# A nanobody against a Nocardioides PqqD family protein

This site on the PqqD family protein from Nocardioides mixes two kinds of chemistry. Hydrophobic side chains from two helices and a neighboring strand lie among many aspartates and glutamates, so a binder has to cover a greasy surface without stranding charged groups away from water. All structures and binding effects here are computed, and none has been measured.

Target sequence: MSWETGVIQRQPGVVEAPFDEVLVVLNEDLDYLGLDEVGQRIWEILDEPRTLDAVVGTLLDEYDVERADCERDVTAFLDALAEHKLVARA

Starting nanobody: QVQLQESGGGLEQAGDSLRLSCAASGLTSSPRTMGWFRQAPGKEREFVAYITGYRGNTYYTNSVKGRFTISRDNAKNTVYLQMNSLKPEDTAVYYCARSHPYLVLGSPESYGYWGQGTQVTVSS

Structure prediction before any mutation:
Amino acid sequence: MSWETGVIQRQPGVVEAPFDEVLVVLNEDLDYLGLDEVGQRIWEILDEPRTLDAVVGTLLDEYDVERADCERDVTAFLDALAEHKLVARA
Amino acid sequence: QVQLQESGGGLEQAGDSLRLSCAASGLTSSPRTMGWFRQAPGKEREFVAYITGYRGNTYYTNSVKGRFTISRDNAKNTVYLQMNSLKPEDTAVYYCARSHPYLVLGSPESYGYWGQGTQVTVSS
């Protein structure tokens, strides 16, 4: 899925459940993913709809990573979230 | 491209110890969660342990707590599974796995890269 256009937003009805140092996010069908520390930060950023560039820009300000690596990883992460019906492009 | 290679499997007697290694190559990005899974004949692949990339937090399936220890040497891009007090029930092919970016848990769906496996056999 291309995330370079439009905005990324959480699907409605997603439930959050803490599990140790991991956050589990579940859709209405109980399809789910566990998010590590950075995944949780991205999920927080998506509290409001955001462009891919805004998400990446925030992470570049907060973490010591290269833009190309960050874009690739964020894109892969968003693909996984979308596959589990946790986010969509609007 | 990321490749994972397990080593250290073998034939052991109950009560013995064994250390598995998982060497990673082709890594280009931030630390990821690494996990060990195992599959006994005729059974589904089951979660054994994971270690998170940033803080190194560990989590274990109940049947191995207190006996197995997952650890990581980032300088060598290698993950270890120290298996103490081995039991016949630990007999399985052990797989190393590396998570998709920013994902973690004991579900195989959270892992994007897998090794070929190393056999561990524990005789009574």

Residues are numbered sequentially along each chain, with no antibody numbering scheme. Replacements are always in the binder, and each mutant is made from the working design, the best one so far.

## CDR1 and the tip of CDR3

The first mutant combines S30->T and R32->H in CDR1. S30 grazes target V65 and D73, and R32 forms a salt bridge with D73. The model suggests that the pair leaves affinity far higher than before, and this becomes the working design. T30 and H32 make only light contact, but binder T28 now rests on target D69, and S29 hydrogen-bonds to D69 and the E66 backbone. Better seating of the loop may outweigh losing both the D73 salt bridge and one between binder R55 and target E21. Neither replacement can be credited alone.

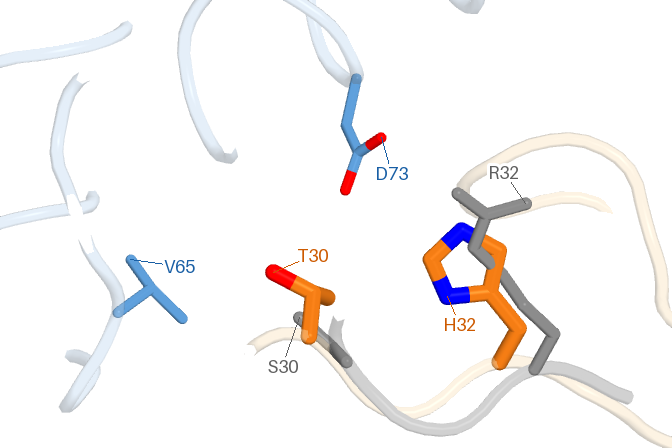
S30->T and R32->H beside target V65 and D73, with old side chains gray, new ones orange and target residues blue. These views use one predicted model apiece and draw its polar contacts as dashes; the text goes by what most predictions agree on, which may be fewer bonds.

Next come G56->N in CDR2 and Y102->G in CDR3. G56 has no steady contact, while Y102 lies against target V38, G39, I42, D73, V74 and F77 and makes a backbone hydrogen bond with D36. The binder's predicted grip loosens. N56 only brushes E37, and G102 keeps just the backbone bond. New hydrogen bonds from binder H32 to D73 and T33 to D36 apparently cannot make up for the missing ring.

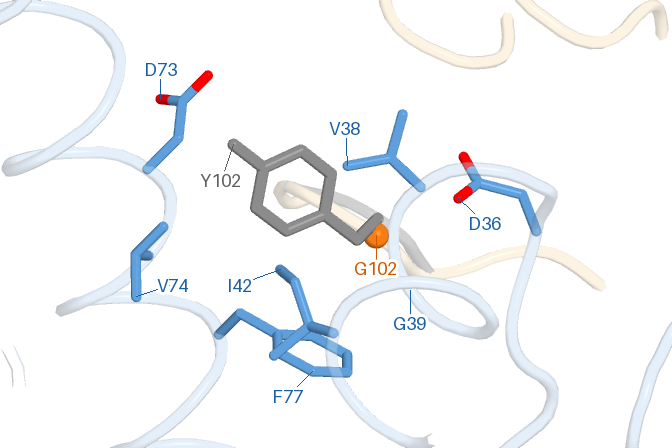
Y102->G with target D36, V38, G39, I42, D73, V74 and F77.

Y102->G is also made alone, removing the ring from that pocket between the helices. Next to the working design, this mutant is predicted to bind worse. The same CDR1 hydrogen bonds appear, and binder T30 settles against target V65. Since the backbone bond to D36 survives, the loss most likely comes from leaving the hydrophobic pocket empty.

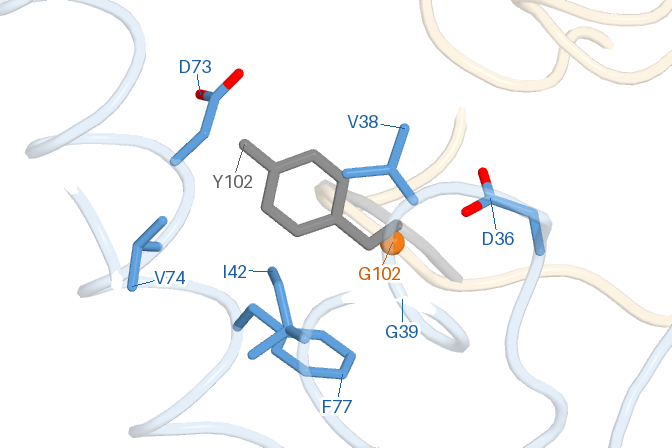
Y102->G amid target V38, G39, I42, V74 and F77.

T30->H changes a residue that only skims target V65 and D73. Computed affinity stands above that of the working design, and H30 is carried forward. The imidazole lies against V65, probably covering it better than threonine can. The gain comes even though binder S29 loses its hydrogen bonds to E66 and D69.

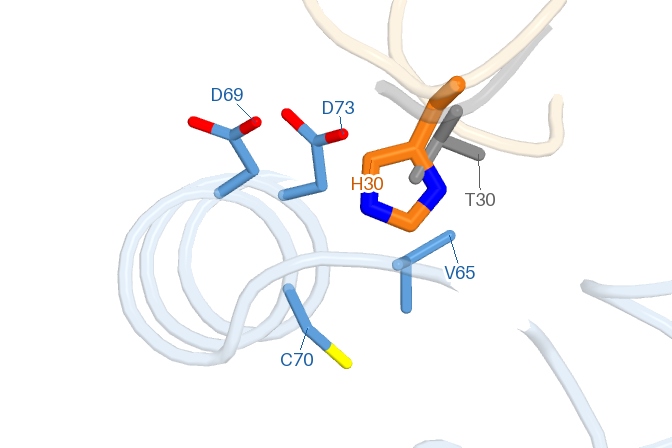
T30->H near target V65, D69, C70 and D73.

## CDR2 beside the start of a target helix

G53->S adds a side chain in CDR2 where glycine lightly touches target E37. It likely disfavors complex formation, and strongly. S53 merely grazes D36, while binder Y54 leaves target Y63 and binder R55 loses its packing and backbone hydrogen bond with E37. The loop may need glycine's small size or backbone freedom to sit here.

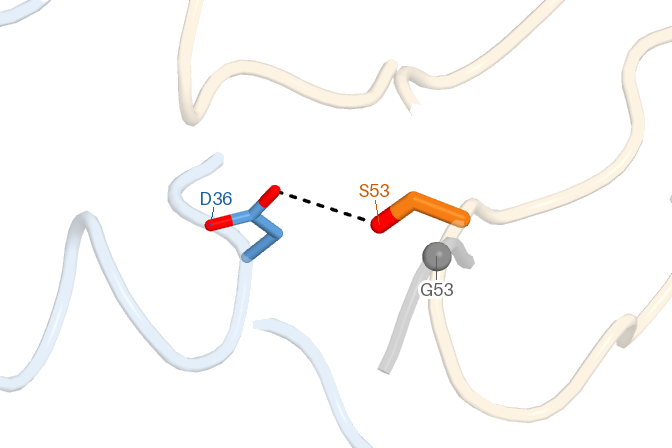
G53->S next to target D36.

Another mutant pairs G53->S with Y102->G, changing both the glycine near target E37 and the tyrosine in the pocket. The model puts affinity far lower than before. S53 brushes D36, G102 holds only its backbone bond, and binder V104 and L105 lose packing with target G34, L35 and F19. Each replacement is unfavorable alone, and neither appears to rescue the other.

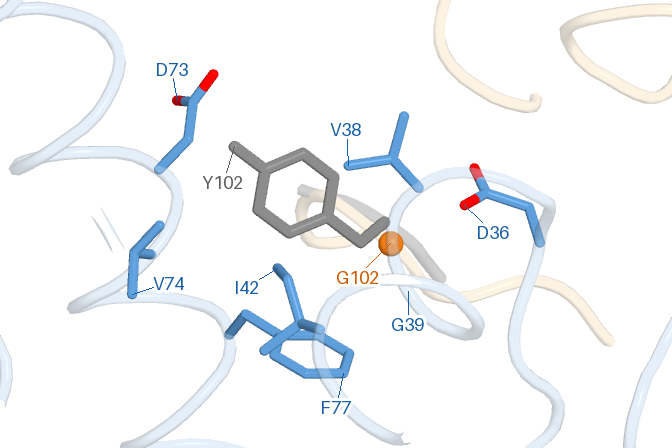
Y102->G with target D36 and the pocket around V38, I42 and F77.

G53->A, Y102->F and L105->I are made together. G53 borders target E37, Y102 fills the pocket, and L105 covers target F19, Y32 and G34. The predicted grip loosens greatly. F102 keeps all the tyrosine's contacts, but I105 retains only Y32. A53 grazes D36, and binder Y54 and R55 lose the same contacts as with serine at 53, though new ones form with target D20, E21 and D73. Positions 53 and 105 are thus the likelier culprits.

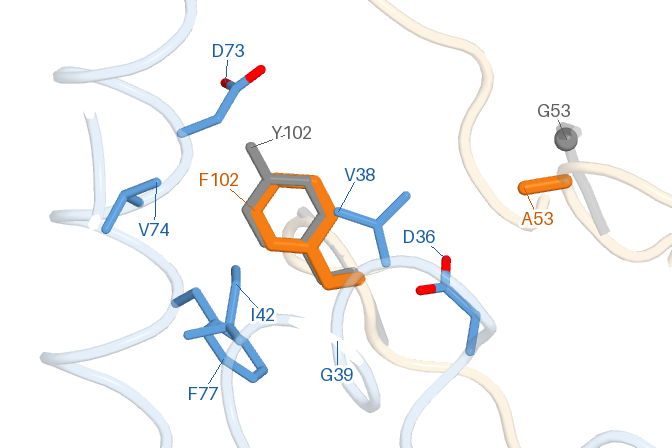
Y102->F and G53->A with target D36, V38, I42, V74 and F77.

Y54->H and R55->T alter the next CDR2 positions. Y54 rests on target V38 and Y63, and R55 lies along E37 with a backbone hydrogen bond to it. This mutant is modelled as binding far worse than the working design. H54 keeps only V38, and T55 just reaches E21, so the shorter side chains probably cover too little surface. Binder V104 and L105 also lose packing with target G34 and F19.

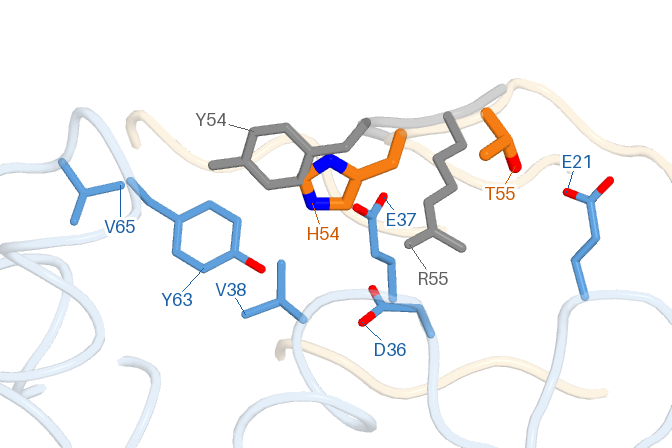
Y54->H and R55->T near target E21, E37, V38 and Y63.

## The rim and the pocket

H30->G, T52->S and Y59->L make up the next mutant. H30 sits on target V65, T52 skims E37, and Y59 lies against F19. Predicted affinity falls far below that of the working design. S52 gains a hydrogen bond to E37, and binder S29 regains its bonds to E66 and D69. However, G30 hardly reaches V65, L59 has no steady partner, and the CDR3 packing with G34 and F19 is lost. Giving up the rings plausibly costs more than the hydrogen bonds return.

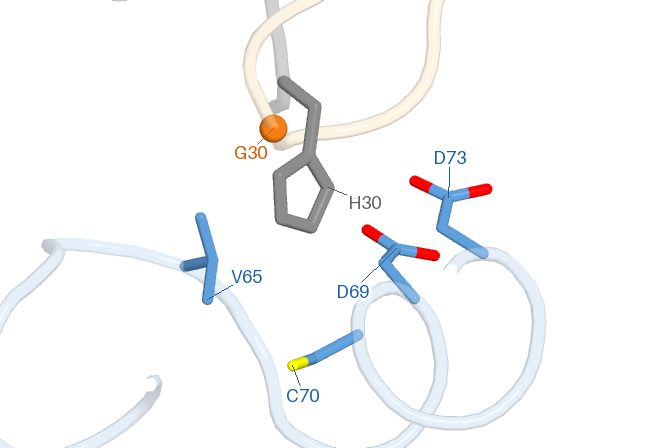
H30->G near target V65, D69, C70 and D73.

S29->A and T33->V remove hydroxyls from CDR1, where S29 lightly touches target V65 and D69, and T33 does the same at D36. The pair likely disfavors complex formation by a wide margin. A29 has no steady contact and V33 still grazes D36, while binder Y59, V104 and L105 lose packing with F19 or G34. Hydroxyls may suit these acidic surroundings, but such faint contacts do not explain so large an effect.

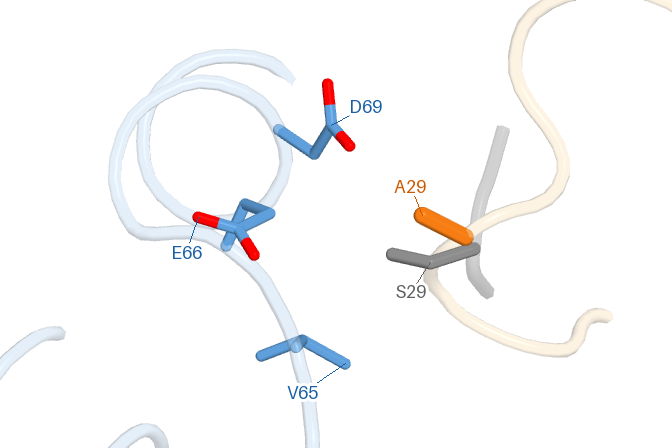
S29->A beside target V65, E66 and D69.

G53->S is now combined with Y102->F, replacing the glycine by target E37 and the pocket tyrosine. The model suggests that affinity ends up much lower. F102 reproduces the tyrosine's contacts, S53 brushes D36, and the CDR3 packing with G34 and F19 again disappears. Serine alone gives a large loss, so this result says little against phenylalanine.

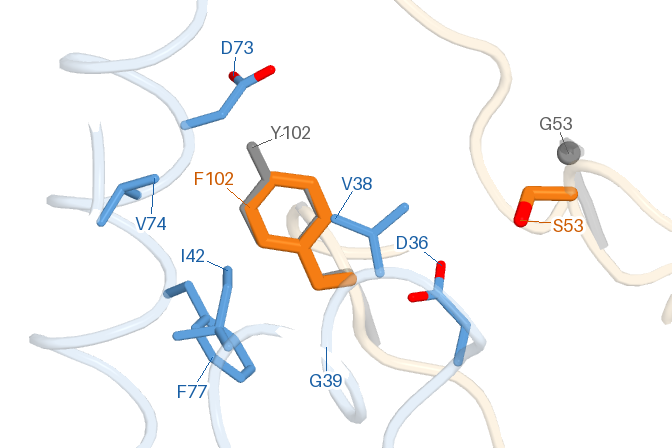
Y102->F and G53->S with target D36, V38, I42, D73 and F77.

The binder is next altered by H30->R, H32->Y and N57->R. H30 contacts target V65, H32 grazes D73, and N57 rests on E21. Its computed grip is greatly loosened. Y32 of the binder packs against D73 and hydrogen-bonds to it, and R57 forms a salt bridge with E21. R30, however, leaves V65 and just reaches D64, and CDR3 loses packing with G34, L35 and F19. Added positive charge evidently does not guarantee a gain on this acidic surface.

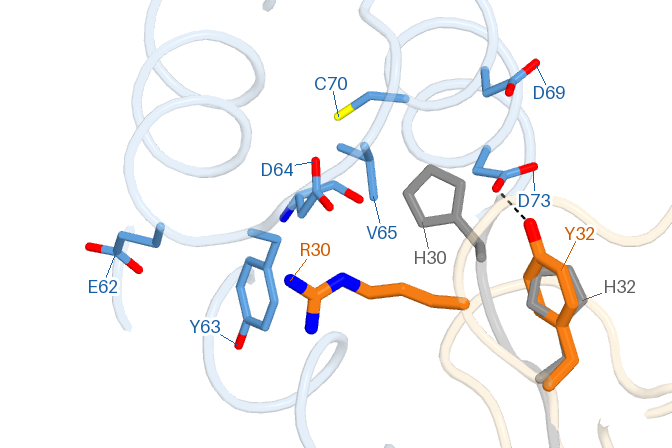
H30->R and H32->Y near target D64, V65, D69 and D73.

S29->T and Y59->N change the serine that skims target V65 and D69 and the tyrosine on F19. The mutant is expected to bind worse than the working design. T29 only grazes D69, and N59, like leucine earlier, finds no steady contact, which suggests a need for tyrosine's reach. The CDR3 packing with G34 and F19 is lost again, but that happens with so many different replacements that it is a weak explanation.

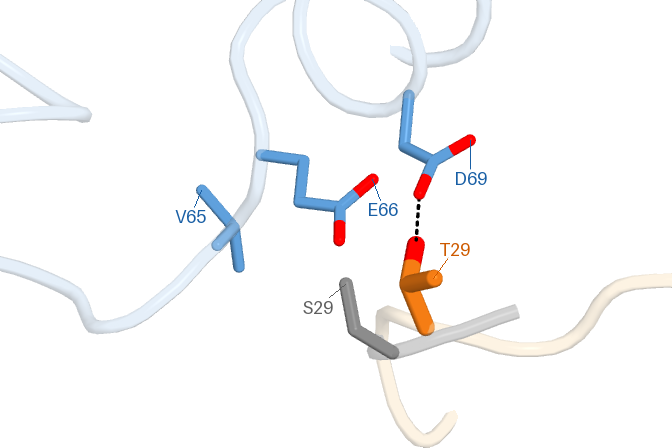
S29->T beside target V65, E66 and D69.

## Position 54 and the surrounding loops

Y50->M, Y54->F and L105->M arrive together. Y50 lightly touches target F19 and V22, Y54 contacts V38 and Y63, and L105 covers F19, Y32 and G34. Modelled affinity stands above that of the working design, and all three are carried forward. M50 has no steady contact, F54 lies along D36, E37 and V38, and M105 rests on target Y32 and L33.

Hydrogen bonds also form from binder S29 to the D64 backbone, H30 to D36 and T52 to E21, while R55 leaves E37 and N57 stops packing against E21. The gain may reflect this broader reseating of the loops, and it cannot be assigned to one replacement.

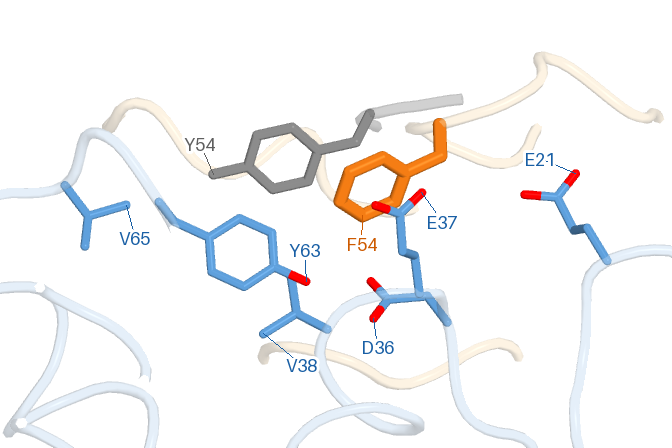
Y54->F near target D36, E37, V38 and Y63.

G53->S and F54->Y are applied to this new working design, in which G53 has no steady contact and F54 spans target D36, E37 and V38. The pair likely disfavors complex formation. Y54 keeps those contacts, S53 hydrogen-bonds to D36, and binder P101 gains packing with A76, but S29 and H30 lose their bonds to D64 and D36. Serine may be displacing H30 as the partner of D36, although the restored tyrosine could also contribute.

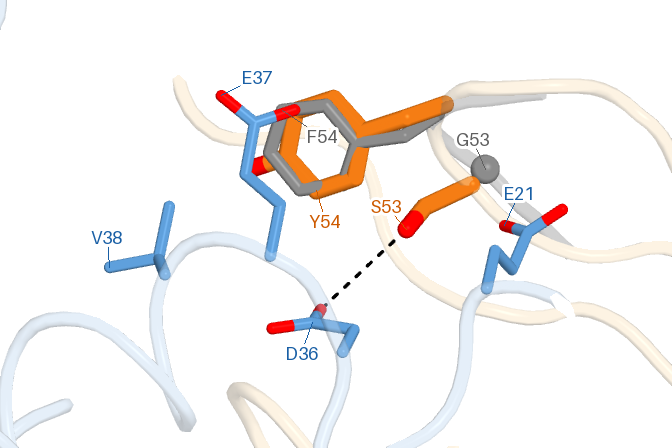
F54->Y and G53->S with target E21, D36, E37 and V38.

H30->T is paired with Y102->G. H30 now hydrogen-bonds to target D36 and touches V38, and Y102 still fills the pocket. The model leaves affinity far lower than before. T30 has no steady contact, G102 keeps only its backbone bond, and binder S29, T52 and F54 each lose contact despite gains at N57 and M105. Removing both rings probably uncovers much of the surface around V38.

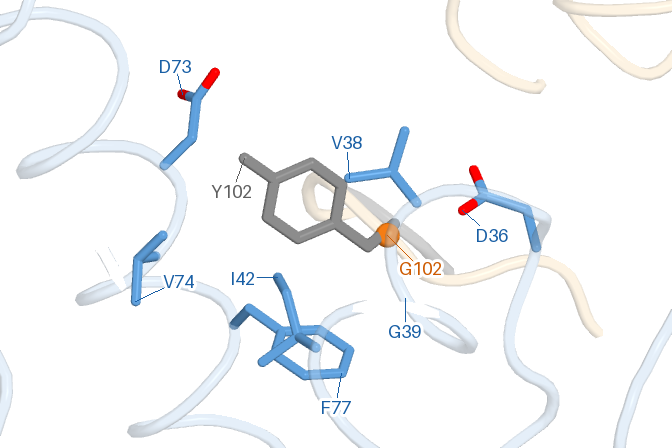
Y102->G with target D36, V38, G39, I42, V74 and F77.

F54->Y and Y102->G change the ring along target D36, E37 and V38 and the ring in the pocket. The predicted grip is much weaker. Y54 retains only E37 and G102 only its backbone bond, while binder H30 and R55 lose hydrogen bonds to D36 and E21. Extra packing by N57, P101 and V104 does not compensate, and the empty pocket is probably a major cause.

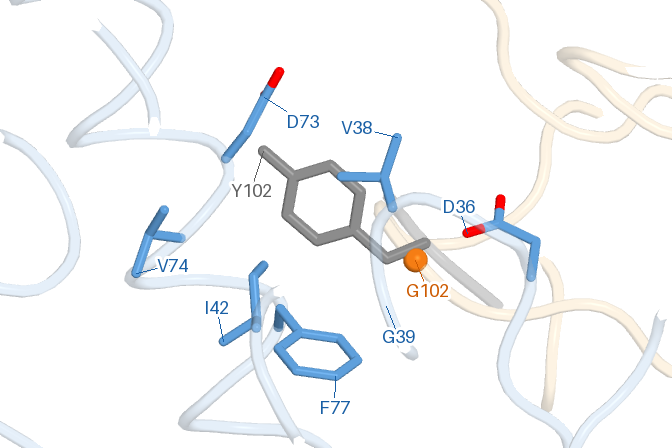
Y102->G facing target V38, I42, D73, V74 and F77.

## What the target wants from a binder

The best design carries S30->H, R32->H, Y50->M, Y54->F and L105->M relative to the start. It is predicted to bind far better than the starting nanobody, with a confidently modelled interface.

Final nanobody: QVQLQESGGGLEQAGDSLRLSCAASGLTSHPHTMGWFRQAPGKEREFVAMITGFRGNTYYTNSVKGRFTISRDNAKNTVYLQMNSLKPEDTAVYYCARSHPYLVMGSPESYGYWGQGTQVTVSS

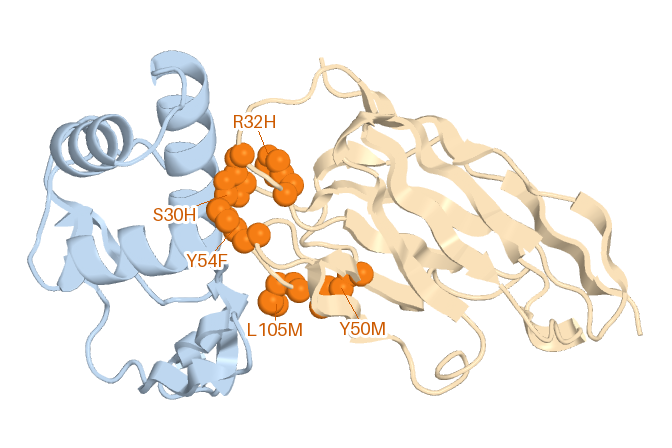
The whole final complex, with the target pale blue, the binder pale orange and side chains that differ from the start as orange spheres.

The predictions favor an aromatic ring at binder position 102, filling the pocket lined by target V38, G39, I42, D73, V74 and F77. Tyrosine is the supported choice, since phenylalanine makes the same contacts but appears only in mutants that also change G53. The backbones of Y102 and V104 pair with target D36 and G34, while hydrophobic L103, V104 and M105 cover target V22, Y32, L33 and F77.

Around this core, the predictions favor histidine at 30, glycine at 53 and a hydrophobic ring at 54, all near target D36 to V38. The acidic rim is met mostly by neutral polar groups, with binder S29 at the D64 backbone, T52 and N57 at E21, and Y59 at D20. R55 also holds E21, through packing and a backbone hydrogen bond.

The clearest things to avoid are emptying the pocket and adding a side chain at 53. Mutants that shorten Y59 also fare worse in the model, though always alongside other replacements. A new salt bridge or hydrogen bond is not by itself a sign of better predicted binding here, especially when it comes at the cost of packing.